User: What chemical problem does this site pose for a binder?

Advisor: The target, an excisionase-family DNA binding domain protein from Actinomyces, mixes greasy side chains with acidic ones across helices and loops. A binder has to cover the former without stranding the latter away from water. None of these designs has been made or assayed, so structures and binding outcomes alike are predictions.

User: Here is the target: MSKSKTGPGAYSVAVSVKTFARSVELSENTVYNLIASGDIAAIRLGRAVRIPISEYARLGFATPTFGEADAR

And the starting nanobody, numbered sequentially like the target: QVQLQESGGGLVQAGGSLRLSCAASGRTFSLNIMGWFRQAPGKEREFVTAISWSSGSTNYADSVKGRFTISRDNAKNTAYLQMNSLKPEDTAVYYCAGSRDRLLRLIKLYDYWGQGTQVTVSS

Co-folded model of the target and the binder:
Amino acid sequence: MSKSKTGPGAYSVAVSVKTFARSVELSENTVYNLIASGDIAAIRLGRAVRIPISEYARLGFATPTFGEADAR
Amino acid sequence: QVQLQESGGGLVQAGGSLRLSCAASGRTFSLNIMGWFRQAPGKEREFVTAISWSSGSTNYADSVKGRFTISRDNAKNTAYLQMNSLKPEDTAVYYCAGSRDRLLRLIKLYDYWGQGTQVTVSS
């Protein structure tokens, strides 16, 4: 069993659409449209749609220095 | 708005080098990213490289890593693409592009485009 690091949505292999959208300064609607078109990968965790953290690197995003300020 | 103008394209022999420039004008403080895309005949436009305007972070397509280098001169609002070890498959129209977003590789998020400059690499 892999080690737990932080809260479920903050550290695992994926972030919420809301968190991703704010990190990259896009609307949630734009992110959902990019998921629907296949430009952003997404996974289902129960009823939630999540974006793998690896998508930040694949899409060429440099993580903001204060991204964890919005972990809640 | 932002206007982008490429320069520096041309004909070069395989193994040669070429340097492209992209000058931005207008409301350039709204740009977060400048990048280069290319389109070969009969193919879709593809990502080549991009640079973050604020942080200087870069991203390169695998096919150009180690051969191409993107840089910027913020004082001149200009991005440069140094292309070394050119191959015939690098032949394409090269487009400078700009984005207000933070995802360097996604073509759909680039709002500003130059008219393109032809790069032809002969064997």

Is the mutation L to M at position 106 an upgrade or a downgrade?

Advisor: A predicted downgrade. In the binder's CDR3 loop, L106 rests against target D39 and L59. With methionine, no reliable pose emerges; its flexible, unbranched chain may fit less snugly.

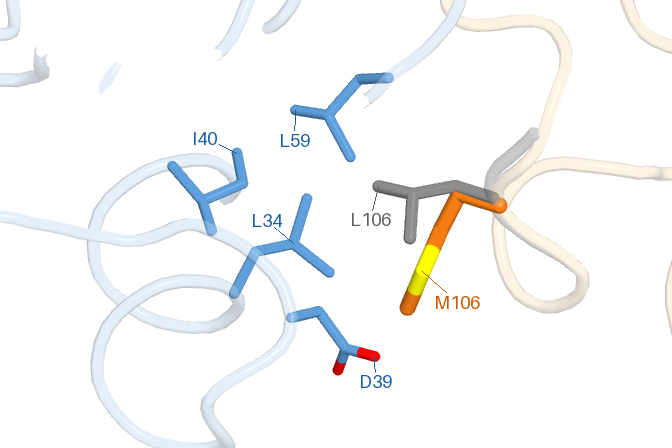
L to M at position 106, overlaid on the earlier pose near D39 and L59, with the old side chain gray, the new orange and target residues blue. In every panel, a dashed line is a polar contact in that particular model; the text follows the consensus of the predictions, so the two can differ.

User: Does L to W at position 103 give the target a stronger partner?

Advisor: No, a weaker one is predicted. Binder L103, also in CDR3, nestles against target V24, L59 and F61. Tryptophan leaves the pose uncertain, perhaps being too bulky for this greasy patch.

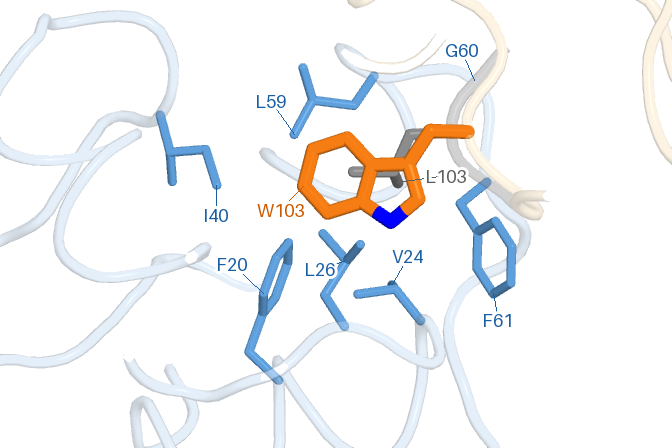
L to W at position 103, near target V24, L59 and F61.

User: Would ordering N to R at position 32 with L to R at position 104 get me a better binder?

Advisor: Yes, a far better one, by prediction. In CDR1, N32 has no steady contact, whereas R32 forms a salt bridge with target E25. R104 keeps leucine's backbone hydrogen bonds to target L59 and G60, adds bonds to the G60 and F61 backbone, and touches A62. Arginine's reach and hydrogen-bond donors plausibly help at both positions. This becomes the current lead.

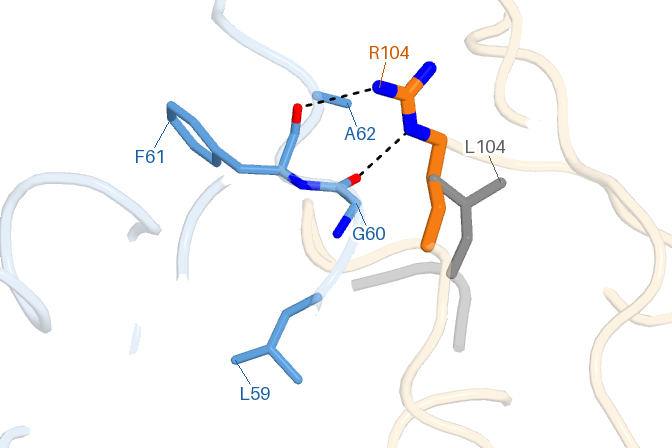
L to R at position 104, beside target L59 through A62.

User: True or false: R to S at position 32 with L to Y at position 106 strengthens binding.

Advisor: False; predicted binding gets much weaker, with no dependable pose. Serine cannot reproduce the salt bridge to target E25, and tyrosine may crowd target D39 and L59. Either could be responsible.

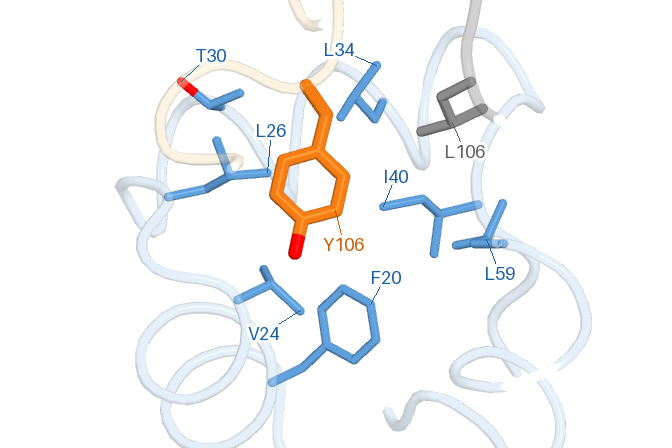
L to Y at position 106, overlaid on the earlier pose near target L34, I40 and L59.

User: Is binding preserved, improved or reduced after R to K at position 102 and L to Y at position 103?

Advisor: Sharply reduced in the prediction. The binder's R102 pairs with target E25 and E68 and hydrogen-bonds to the A62 backbone, while L103 covers the greasy patch. The variant has no convincing placement. Lysine keeps the charge, so a second aromatic at 103 is the likelier, though unproven, cause.

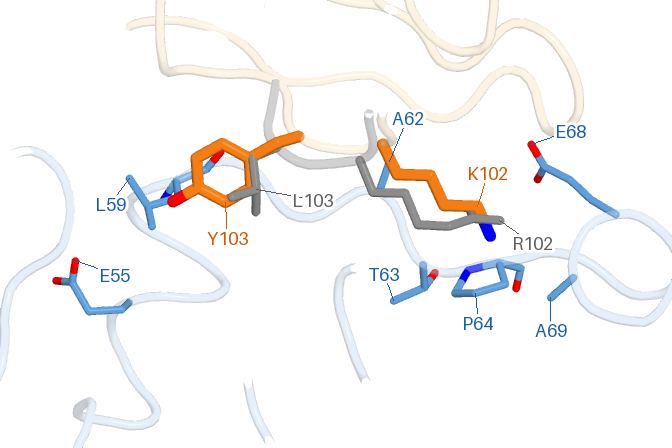
R to K at position 102 and L to Y at position 103, overlaid on the earlier pose near target L59, A62 and E68.

User: Does D to H at position 101 favour binding or disfavour it?

Advisor: The modelling favours it, making this the current lead. Both residues lie against target L26, and binder R105 loses its packing on target G60, so contacts don't explain the gain. Removing a negative charge near an acidic surface may help.

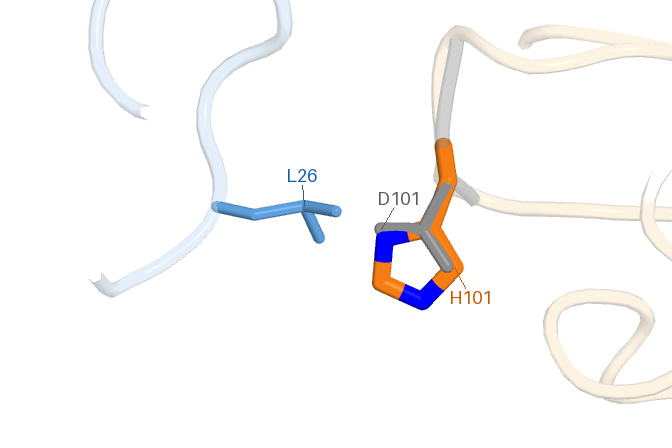
D to H at position 101, beside target L26.

User: Is R to N at position 32 with R to K at position 104 an upgrade or a downgrade?

Advisor: A computed downgrade. The salt bridge to target E25 disappears. K104 still bonds to target L59 and G60 but misses F61 and A62, and binder R102 lets go of A62 and P64. Lysine may be unable to sustain arginine's network, though this step cannot separate the two mutations.

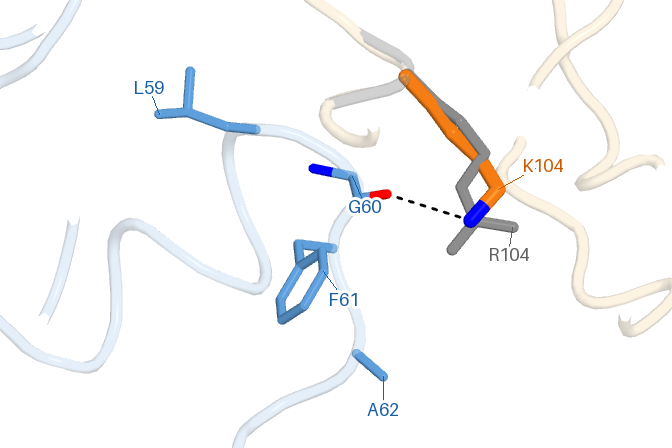
R to K at position 104, beside target L59 through A62.

User: Do W to E at position 53 and R to S at position 104 make a stronger partner?

Advisor: No, it is expected to be weaker. In CDR2, W53 only grazes target R72, and E53 has no steady contact. S104 merely touches target F61, without arginine's hydrogen bonds. The pose shifts, and despite new packing elsewhere, binder R102 loses its bonds to target A62. Serine probably anchors this loop poorly.

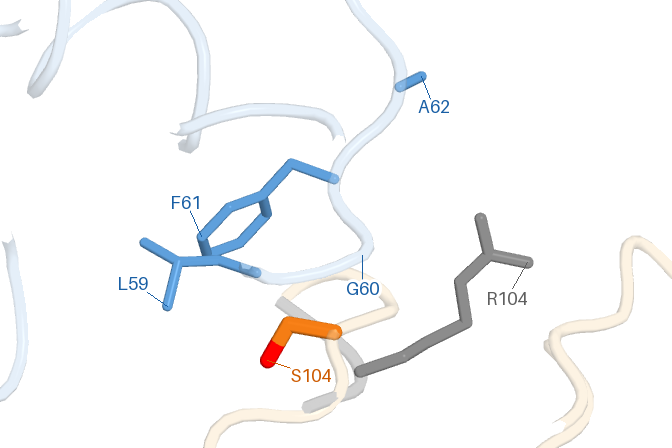
R to S at position 104, beside target L59 through A62.

User: Would R to V at position 102 get me a better binder?

Advisor: No, a roughly equivalent one in the model, so the current lead stays. Valine gives up the salt bridges to target E25 and E68, but packs against V24 and F61 and retains the backbone bond with A62. Backbone pairing and packing may matter more here than charge.

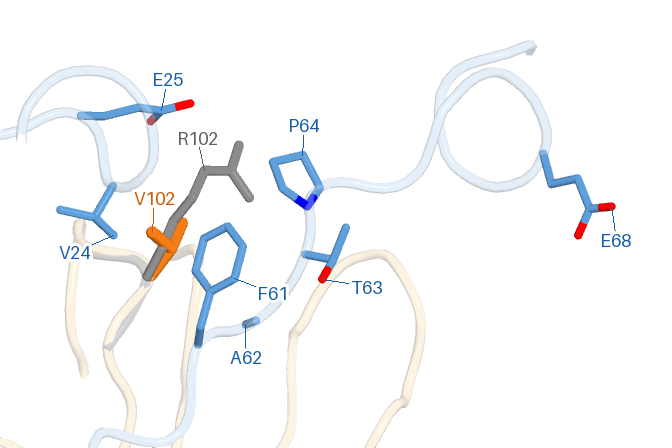
R to V at position 102, near target V24, E25, F61 and A62.

User: True or false: R to E at position 100 with L to T at position 109 strengthens binding.

Advisor: True, predicted binding improves, and both mutations enter the current lead. R100 has no steady contact, and E100 just brushes target E25. L109 skims target L26 and L34, whereas T109 settles against L26. Binder H101 and R102 gain bonds to the target's E25 and V24 backbone, respectively, although L103 loses target F61 and K108 its bond to target S37. CDR3 seems to seat better, but neither mutation can take the credit alone.

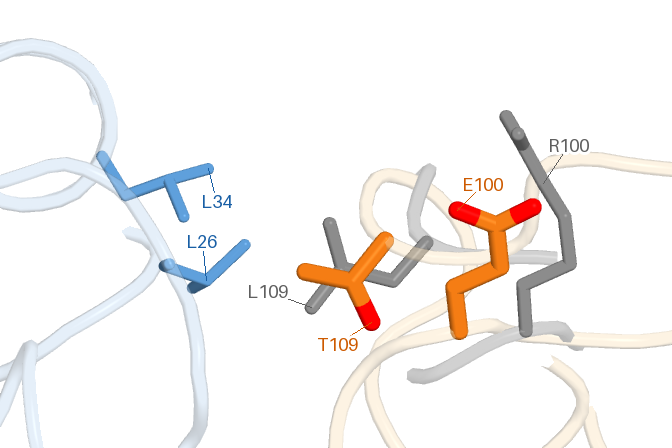
L to T at position 109 and R to E at position 100, with target L26 and L34.

User: Is binding preserved, improved or reduced after L to D at position 103?

Advisor: Greatly reduced, as computed. L103 now sits against target F20, V24 and L59. Aspartate yields no trustworthy pose, presumably because burying a charge among greasy residues is costly.

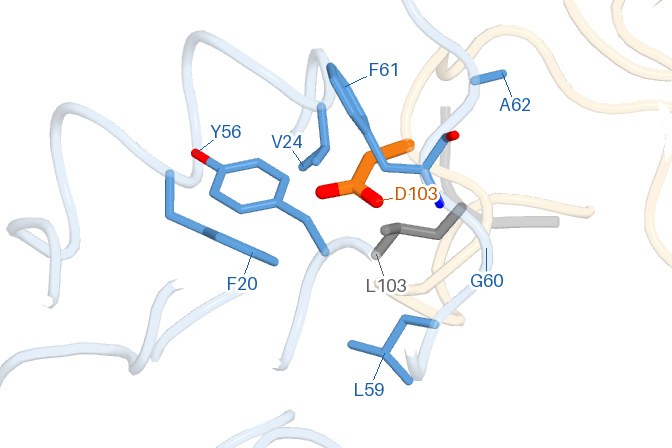
L to D at position 103, overlaid on the earlier pose near target F20, V24 and L59.

User: Does S to R at position 54 favour binding or disfavour it?

Advisor: Neither, the prediction suggests. This CDR2 residue trades a hydrogen bond with target T65 for packing against E68, while binder L106 loses touch with target L59. The mutation is not kept.

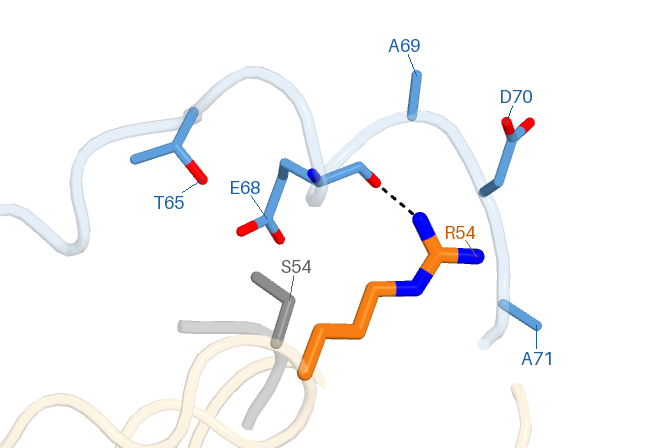
S to R at position 54, near target T65 and E68.

User: Is E to Y at position 100 with R to I at position 102 an upgrade or a downgrade?

Advisor: A large predicted downgrade, with no clear pose. E100 hardly touches the target, while R102 bonds to target V24, E25 and A62. Since valine is tolerated at 102 in an earlier lead, tyrosine may be the problem, but isoleucine isn't cleared.

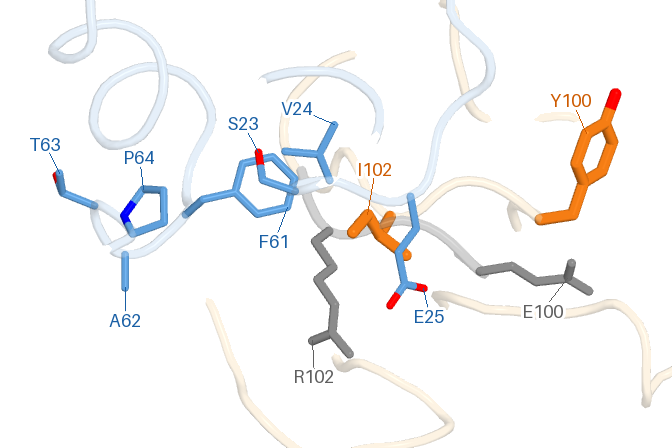
R to I at position 102 and E to Y at position 100, near target V24, E25 and A62.

User: Do S to G at position 55 and L to P at position 103 make a stronger partner?

Advisor: No, a far weaker one is expected, and its placement is uncertain. Binder S55 only grazes target T65. Proline likely matters more, since it would remove leucine's reach into the greasy patch and constrain the CDR3 backbone.

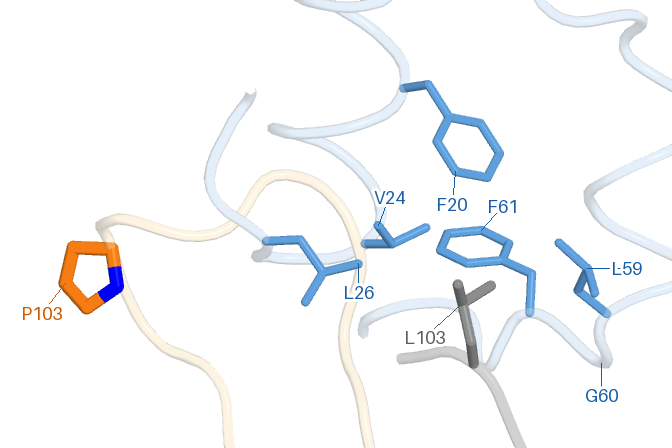
L to P at position 103, near target F20, V24 and L59.

User: Would E to R at position 100 with H to G at position 101 get me a better binder?

Advisor: No, a much worse one, by prediction. Neither new residue holds a steady contact, so histidine's grip on target E25 and L26 is gone. Binder I33 and R102 also lose contacts with target A62, and S54 with T65. Glycine may loosen the loop, though its effect isn't isolated.

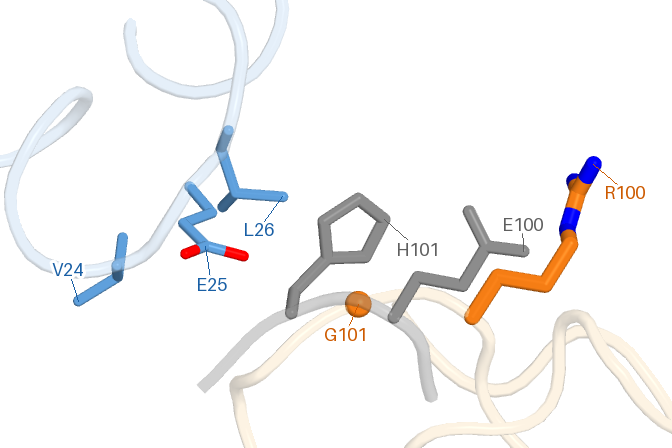
H to G at position 101 and E to R at position 100, near target V24, E25 and L26.

User: True or false: S to T at position 54 strengthens binding.

Advisor: False; modelled binding is essentially unchanged, and serine stays. Threonine only brushes target T65, suggesting that serine's hydrogen bond there contributes little.

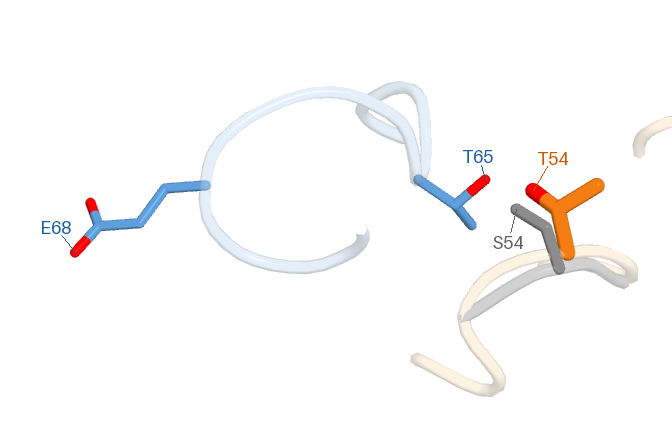
S to T at position 54, near target T65 and E68.

User: Is binding preserved, improved or reduced after T to M at position 28 and S to N at position 54?

Advisor: Preserved in the prediction, and neither is carried forward. Position 28, in CDR1, has no steady contact either way. N54 hydrogen-bonds to target E68 instead of T65, apparently an even exchange.

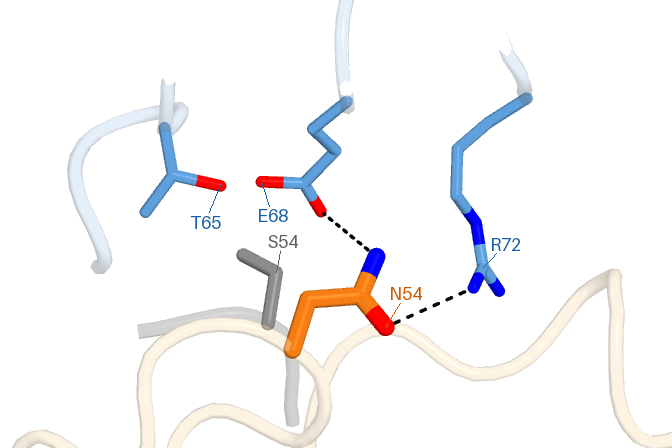
S to N at position 54, near target T65, E68 and R72.

User: Does R to H at position 104 with T to S at position 109 favour binding or disfavour it?

Advisor: The modelling strongly disfavours it and finds no secure pose. Histidine lacks arginine's reach along target G60 through A62, and serine lacks a methyl group that may help cover target L26. Their shares are unresolved.

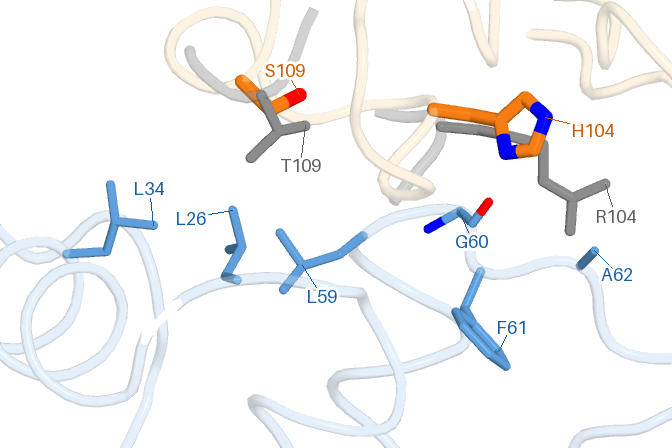
R to H at position 104 and T to S at position 109, with target L26 and L59 through A62.

User: Which design comes out best overall?

Advisor: The current lead, which carries R32, E100, H101, R104 and T109. It has a confidently modelled interface and is predicted to bind far better than the start.

Its sequence is: QVQLQESGGGLVQAGGSLRLSCAASGRTFSLRIMGWFRQAPGKEREFVTAISWSSGSTNYADSVKGRFTISRDNAKNTAYLQMNSLKPEDTAVYYCAGSEHRLRRLIKTYDYWGQGTQVTVSS

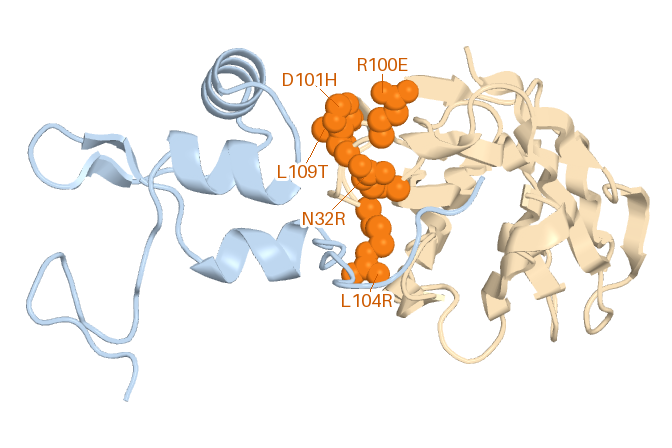
The final complex, with the target pale blue, the binder pale orange and side chains that differ from the start as orange spheres.

User: So what does this target want from a binder?

Advisor: The predictions favour a CDR3 whose backbone, at 102, 104 and 105, pairs with target V24, L59, G60 and A62. Leucine suits 103, against target F20, V24 and L59, and 106, against L34, D39 and L59. Arginine at 104 adds bonds to the target backbone, while binder R32 and K108 meet the charges of target E25 and D39. H101 and T109 cover target L26, with T109 supported only alongside E100.

Position 54 accepts varied polar residues, and 102 can take valine. The predictions argue against aromatics, aspartate or proline at 103, methionine or tyrosine at 106, shorter side chains at 104 and glycine at 101, although several of these warnings rest on paired mutations.